# Reading a minibinder's interface with an HPt domain

The target is an HPt domain-containing protein from Planctomycetia, possibly one domain of a longer chain. HPt domains generally relay phosphoryl groups through a histidine during signalling. The site is a largely helical surface with adjoining loops.

Target sequence: MGERGKGATKAQQECEMSIQSISKPLYSELGDDPDLAEIVEMFVDEMPDRIESMLNCVDKNDWEGLGRIAHQLKGAAGSYGFGQITPYAAQLEHDCRSQAGDQAMIASCRELAGICRRIRSGAPS

Starting binder, 92 residues: MNIEKILKKYEEVLKEIKEVFEKYGIDEEIFERLAERLKEAVKQVGKLTLKQLNKTLEEIMAKVYDELKENKEAYKEVAKILLKGYAEIRKQ

Predicted complex (target, then binder):
């Protein structure tokens, strides 16, 4: 295998960038309300820490902790107008409470983290 | 906070939610439980800080999802009604 970057060619990097660029940002249904903009922004700014906490629970096999984070996110996402996240949080919560198996809980966690990474403050445009 | 405006908004929200429940044929017992939770929240509005109001909304939204998860369209409509009502109450 040569140094020509079998996994890092320009075309391959452009494909990876295109895959990332097709992930649509998610905006809050409350984003047009100036009285709520600050609270929505706080929720969006806290999301990276929530994602890190979920992944940490997976690394430690702390499924009860993962379920608690999922439960909190289920309510918070809807409250801040990100209702598209709620079913993913509910699925992870269910999987953790039912002890659905490590691979199922990891997969549900990755799905939830993926949609959580898409949230943005403000409004489209 | 203007209690009279909040009570009027509460009545409007409940009426809209009931129309959604009738549209999708959702069990009246679920509506009654949700209406009672909203009534308890309204009774406490004058006593709650903004942080406590947000927490109350979060618990209501989690319950709404749990009650309506088998009907995603009804859930979406009810959630929007609640979010719009909450946004308006915060302007008070």
């Amino acid at each position: 295998m040569g140094e020509r970057g079998k996994g890092a060619t320009k075309a391959q990097q452009e494909c990876e960038m295109s895959i990332q660029s097709i992930s649509k940002p998610l905006y809050s249904e409350l984003g047009d309300d100036p009285d709520l903009a600050e609270i929505v922004e706080m929720f969006v700014d806290e999301m990276p820490d929530r994602i890190e906490s979920m992944l940490n629970c997976v690394d430690k096999n702390d499924w009860e902790g993962l379920g608690r984070i999922a439960h909190q996110l289920k309510g918070a996402a809807g409250s801040y107008g990100f209702g598209q996240i709620t079913p993913y949080a509910a699925q992870l919560e269910h999987d953790c409470r039912s002890q659905a198996g490590d691979q199922a809980m990891i997969a549900s966690c990755r799905e939830l983290a993926g949609i959580c990474r898409r949230i943005r403050s403000g409004a489209p445009s | 906070m203007n209690i009279e405006k909040i009570l009027k908004k509460y009545e409007e929200v409940l009426k809209e939610i009931k129309e959604v429940f009738e549209k999708y044929g959702i069990d009246e017992e679920i509506f009654e439980r949700l209406a009672e939770r909203l009534k308890e929240a309204v009774k406490q509005v004058g006593k709650l800080t903004l942080k406590q109001l947000n927490k109350t909304l979060e618990e209501i939204m989690a319950k709404v999802y749990d009650e309506l998860k088998e009907n995603k369209e009804a859930y979406k409509e009810v959630a929007k009604i609640l979010l719009k009502g909450y946004a308006e109450i915060r302007k008070q």

All structures and outcomes here are computed, with each mutation's effect inferred from how a predicted interface is rated rather than from experiment. Mutations are always in the binder, whose helices 3 and 4 face the target. Each design is built on, and compared with, the best design so far.

## L57→M, Y65→F, L83→Y and A87→G

What do these changes to helices 3 and 4 do? Predicted affinity is far lower, and no reliable pose emerges. Originally L57 lies against target S79, Y65 against target T86, P87 and A90, L83 against target L30 and S79, and A87 against target L36. Any of these contacts could be the costly one to disturb.

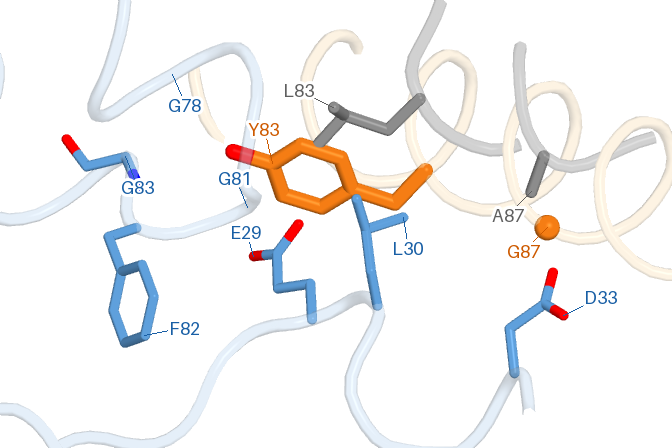
L83→Y and A87→G near target L30, D33 and G78, with old side chains gray, new ones orange and target residues blue. Each close-up shows one of several predicted models, with close polar atoms joined by dashes; the text counts only contacts that most of the models share.

## A62→L, Y65→L and K91→R

Do two leucines and an arginine help? The predicted effect is negative. L62 reaches target H71 and Q72, L65 rests on target K74, and R91 pairs with target D35. But the binder shifts, and its D66 loses a salt bridge to target K74, so new contacts come at the expense of old ones.

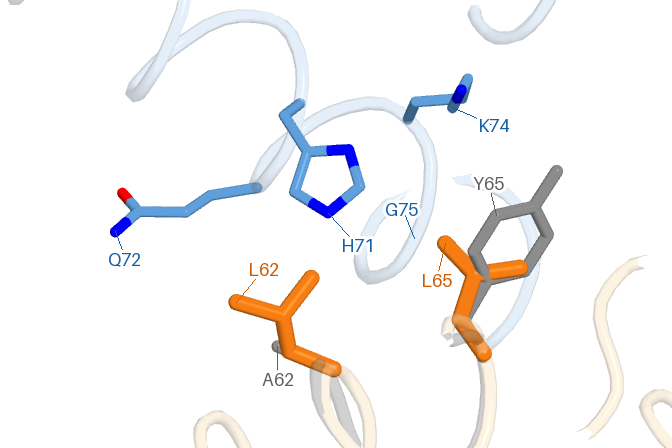
Y65→L and A62→L beside target H71, Q72, K74 and G75.

## E59→H, A62→D, Y75→S and L83→Y

How does this mostly polar set fare? It scores far below the starting design, with no dependable placement. Binder E59, A62 and Y75 only graze the target beforehand, while L83 is packed against it. Tyrosine may crowd that spot, though it is not tested alone.

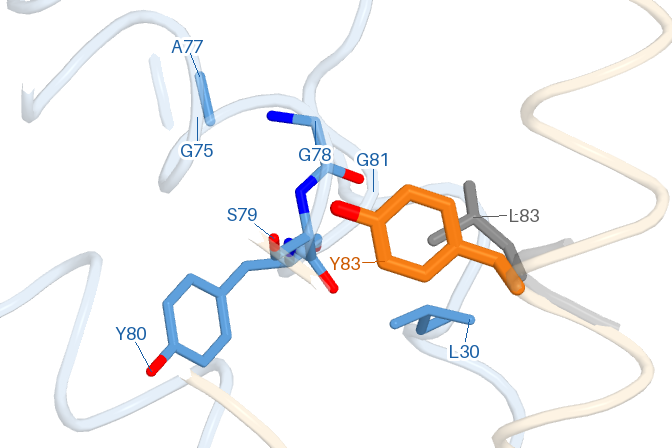
L83→Y among target L30, G78, S79 and Y80.

## I3→E, M61→Y and K76→A

What follows from mutations spread over three helices? Predicted affinity is lower, and the pose becomes uncertain. Only M61 has steady target contacts to lose, at G78 and S79. Yet charging the binder's hydrophobic position 3 could also unsettle its fold.

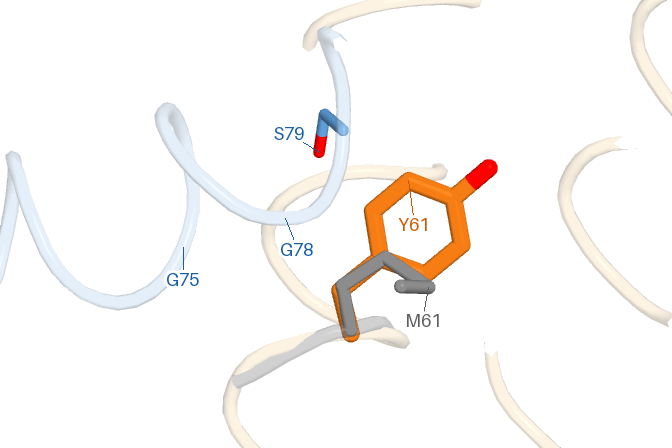
M61→Y beside target G75, G78 and S79.

## E58→Q, K80→R and A87→Q

And two glutamines with an arginine? The set is predicted to be harmless, though no gain. In a different pose, Q58 hydrogen-bonds to target R50, binder R80 pairs with target D33 and D35, and Q87 bonds to target E38. Plausible new pairings need not improve the whole, and this design is set aside.

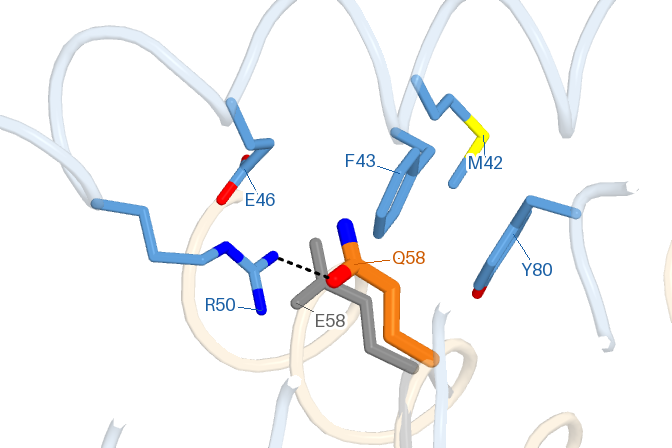
E58→Q near target E46, R50 and Y80.

## E58→V, L83→Y and R90→I

Does replacing two charges and adding a ring matter? Predicted affinity is about unchanged. The binder again sits differently: V58 lies on target Y80, Y83 hydrogen-bonds to target E38, and I90 gives up arginine's contacts with target D35, L36 and I39. Tyrosine at 83 can therefore be accommodated, but the starting design stays.

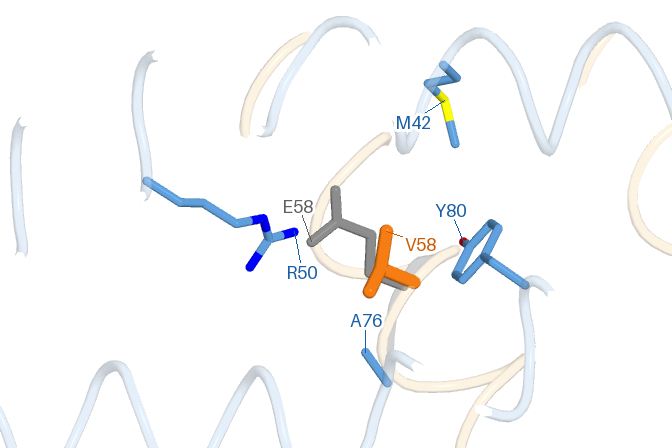
E58→V near target M42, R50, A76 and Y80.

## M61→F, K72→D and K84→R

What about phenylalanine, aspartate and arginine together? Predicted affinity is higher, making this the best design so far. As the pose shifts, F61 settles on target G75 and S79, where small residues leave room for a flat ring. R84 pairs with target D33 and lies along target L36, which its lysine predecessor does not, while D72 makes no lasting contact. Ring and arginine are both plausible contributors, and all three mutations carry forward.

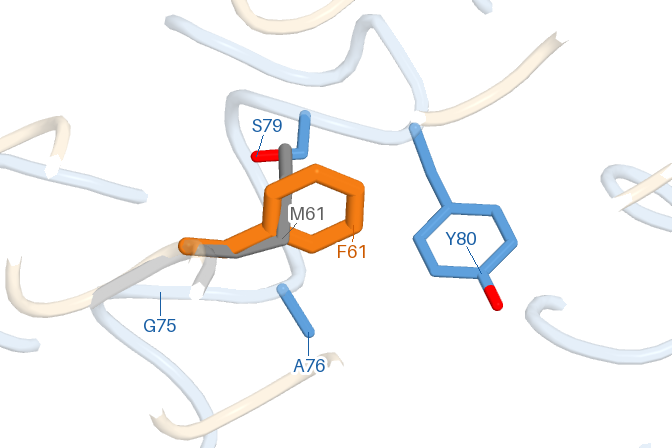
M61→F beside target G75, A76, S79 and Y80.

## E59→R, A62→F and Y86→R

Is there room for two arginines and another ring? The predicted effect is strongly negative, leaving no trustworthy pose. Beforehand, binder E59 hydrogen-bonds to target H71 and A62 fits against it, while Y86 skims target I39 and Y80. Larger side chains may crowd the histidine.

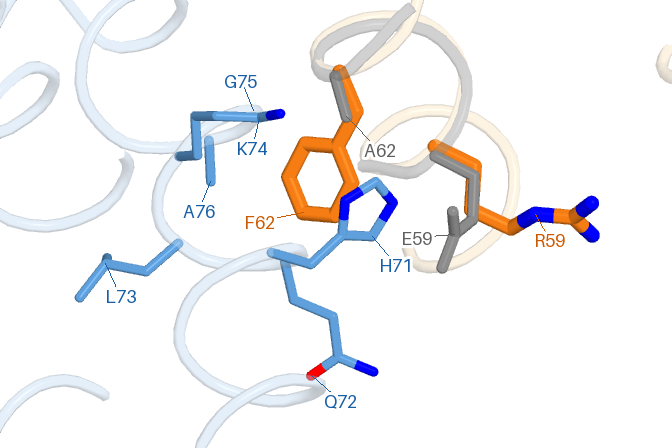
A62→F and E59→R near target H71, Q72 and K74.

## E58→M, Y65→Q and K76→H

How does this trio compare? It scores below the best design so far. M58 packs against target F43, R50 and A76 but cannot keep glutamate's salt bridge to R50. Binder H76 loses the bridge to target E29, and Q65 leaves target T86. The added packing apparently fails to repay these losses.

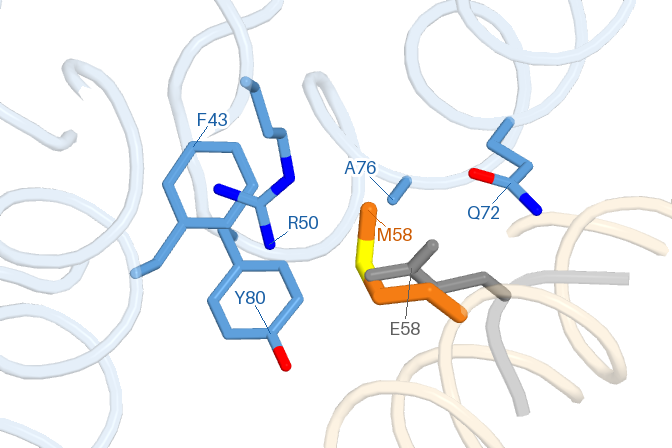
E58→M among target F43, R50, A76 and Y80.

## G46→P, L50→E, K55→Q and L82→I

What happens with these scattered mutations? They are predicted to be helpful, and all carry forward. None of the new side chains steadily touches the target, and binder K55 only brushes target Q72 beforehand. Binder Y75 gains a hydrogen bond to target S79, but the contacts otherwise leave the improvement unexplained.

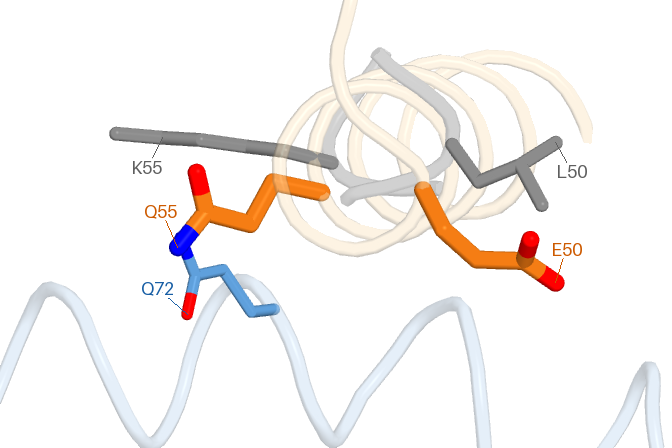
L50→E and K55→Q, shown with target Q72.

## N2→S, F61→L and R90→K

Are these modest substitutions tolerated? Predicted affinity is lower. F61 by now covers target G75, A76, S79 and Y80, whereas leucine keeps only G75 and S79. K90 rests on target M42, and S2 stays clear of the interface. Reduced coverage at 61 is a possible cause, though not an isolated one.

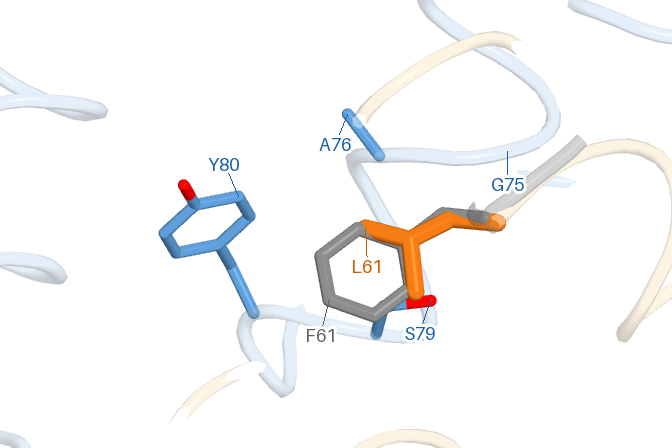
F61→L beside target G75, A76, S79 and Y80.

## N54→M, E58→D, E59→N and F61→H

What comes of reworking helix 3? The set is predicted to be harmful. D58 keeps the bridge to target R50, M54 meets target M42, and N59 bonds to target Q72. Like leucine, however, H61 misses target A76 and Y80, which suggests that reaching this patch matters.

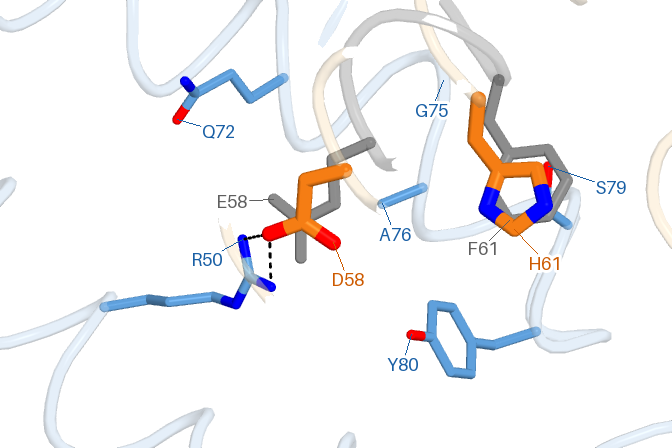
F61→H and E58→D near target R50, A76, S79 and Y80.

## F61→V, R84→M and A87→R

What about valine at 61, with an arginine moved along helix 4? The predicted effect is neutral, so the mutations are not kept. V61 holds target A76 and S79, and its backbone bonds to S79. M84 lies on target D35 and L36, while R87 adds a salt bridge to D35. A ring at 61 is thus dispensable here, perhaps because other contacts compensate.

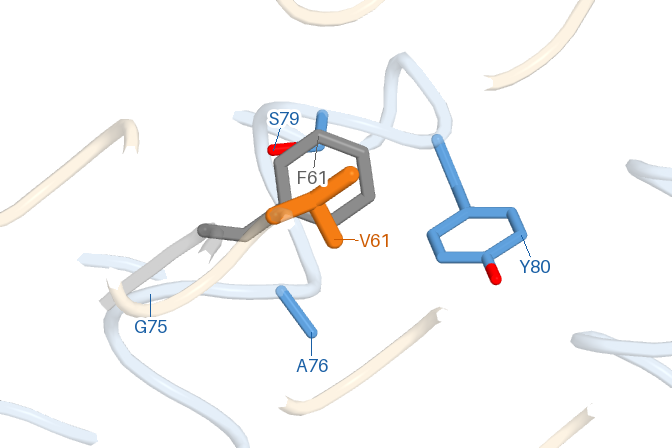
F61→V beside target G75, A76, S79 and Y80.

## E58→G, Y75→F and A79→K

How do glycine, phenylalanine and lysine fare? Predicted affinity is far lower, with no settled pose. Glycine removes the side chain that pairs with target R50 and tends to weaken a helix. Binder F75 lacks the hydroxyl for bonding to target S79, and lysine adds bulk where binder A79 fits against that serine.

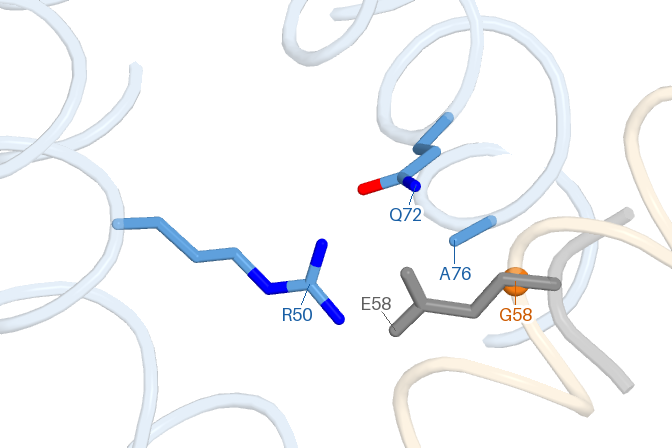
E58→G near target R50, Q72 and A76.

## E59→S, Y65→L, D66→Q and K76→T

What does this mixture do? It scores far below the best design so far and cannot be placed with confidence. Neutral side chains replace binder D66 and K76, which form salt bridges to target K74 and E29. Y65 also gives up the ring lying on target K74 and T86, so several anchors are disturbed at once.

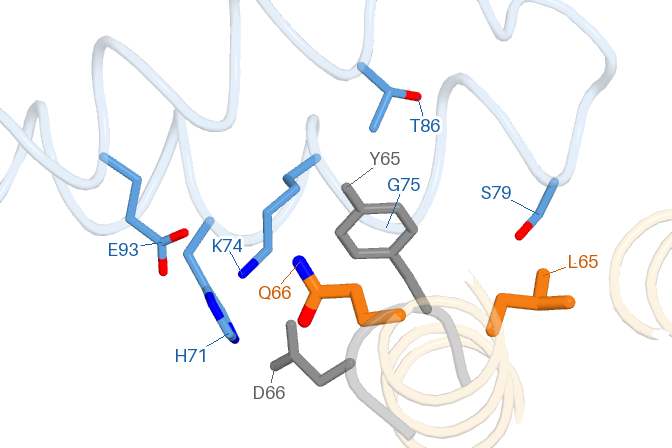
Y65→L and D66→Q near target H71, K74 and T86.

## D27→P, V64→Q and Y75→M

And a loop proline with glutamine and methionine? Predicted affinity is much higher, and all three carry forward. P27 and Q64 make no steady target contact, and M75 only skims target S79, giving up tyrosine's hydrogen bonds. Elsewhere, binder A62 meets target Q72, Y65 meets target G75 and D66 bonds to target H71, while F61 leaves target G75 and A76. Helix 3 may be seated better, but the contacts do not single out a cause.

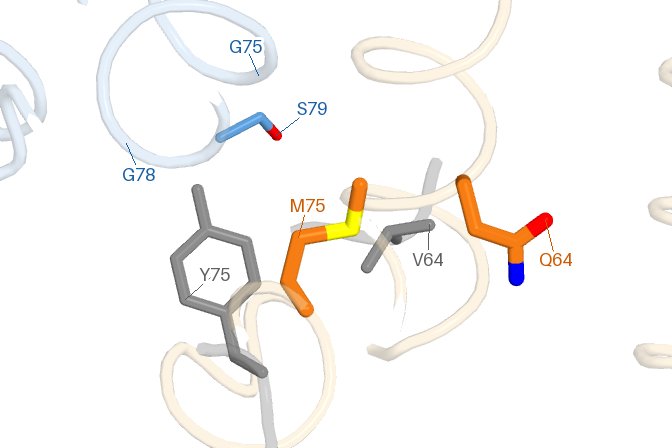
Y75→M and V64→Q near target G75, G78 and S79.

## L57→D, E58→N and D66→E

What if the acids on helix 3 are rearranged? The predicted effect is strongly negative. N58 loses the bridge to target R50 and the packing on target F43. E66 trades target H71 for K74, approaching the like-charged target E93, while binder E70 loses its own bridge to K74. D57, like the leucine before it, hardly reaches target Y80.

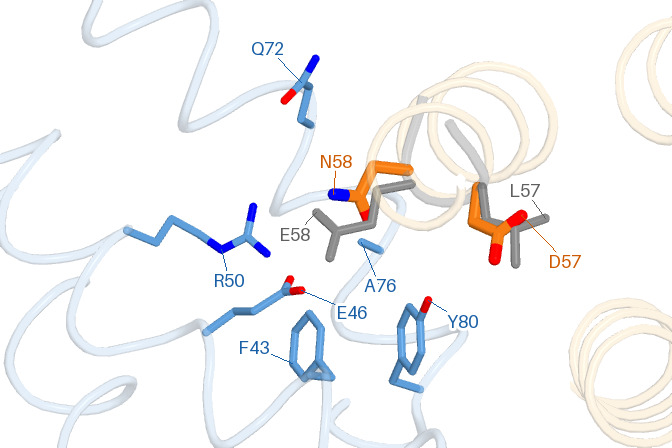
E58→N and L57→D near target F43, R50 and Y80.

## E58→R, Y65→F, A79→V and L83→V

How do a charge reversal and three nonpolar substitutions fare? They are predicted to be very harmful, and no convincing pose remains. Arginine at 58 would face the positive target R50. The others alter binder residues resting on target K74 and T86 (Y65), S79 (A79) and Y80 (L83), so repulsion is only one candidate.

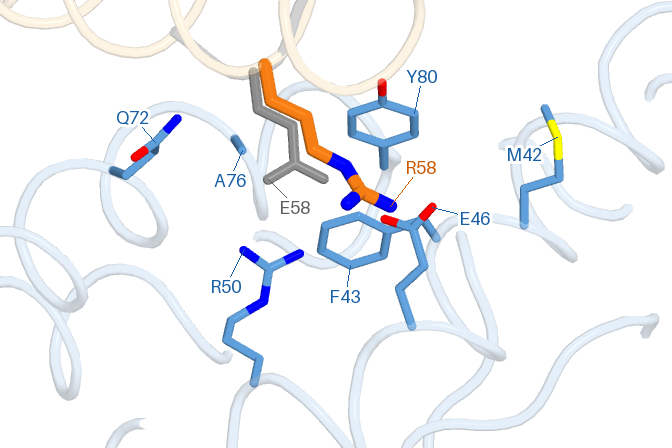
E58→R near target F43, E46 and R50.

## E58→L, E59→P and K76→W

Can leucine, proline and tryptophan replace charged residues? Predicted affinity is lower. L58 keeps target A76 but loses R50, and W76 swaps the bridge to target E29 for packing on target E29, L30 and G81. P59 still only grazes target Q72 and may strain helix 3.

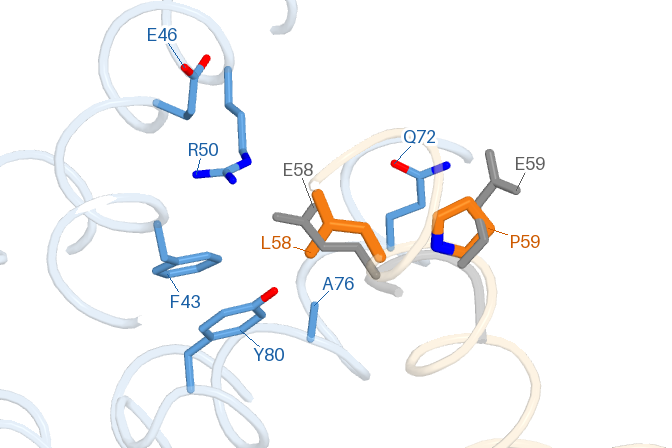
E58→L and E59→P near target R50, Q72 and A76.

## What this target wants from a binder

The best design overall is the one made by D27→P, V64→Q and Y75→M. It also inherits M61→F, K72→D, K84→R, G46→P, L50→E, K55→Q and L82→I. Its modelled interface is confident, and its predicted affinity is far above the starting design's.

Final binder: MNIEKILKKYEEVLKEIKEVFEKYGIPEEIFERLAERLKEAVKQVPKLTEKQLNQTLEEIFAKQYDELKENDEAMKEVAKIILRGYAEIRKQ

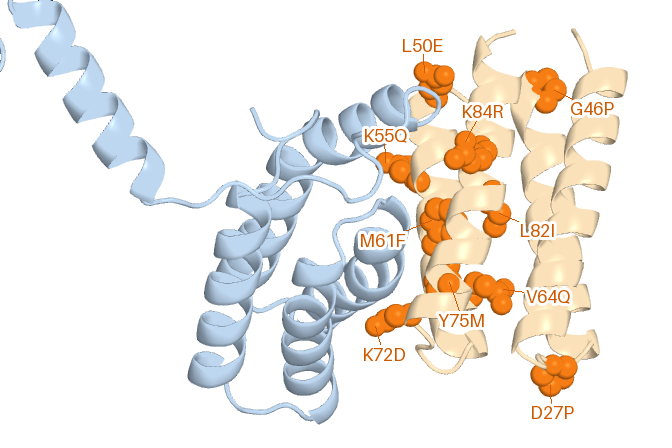
The final complex, with the target pale blue, the binder pale orange and side chains that differ from the start as orange spheres.

The predictions favor close packing around the target's G75, A76, S79 and Y80. Binder F61 and L83 meet target Y80, small A79 fits against target S79, and Y65 spans target K74, G75 and T86. Every design replacing Y65 scores lower, whereas 61 accepts valine in one setting. Binder Y86 and R90 cover target I39.

Around this core, they favor complementary charges. Binder E58 pairs with target R50 and E70 with target K74, while D66 hydrogen-bonds to target H71. Along helix 4, K76, R84, R90 and K91 face the target's acidic E29, D33, D35 and E38.

Since mutations always come in groups, the cautions are inferences. The predictions argue against bulk at binder positions 62 and 79, leucine or histidine at 61, and trading the established salt bridges at 58 and 76 for hydrophobic contact.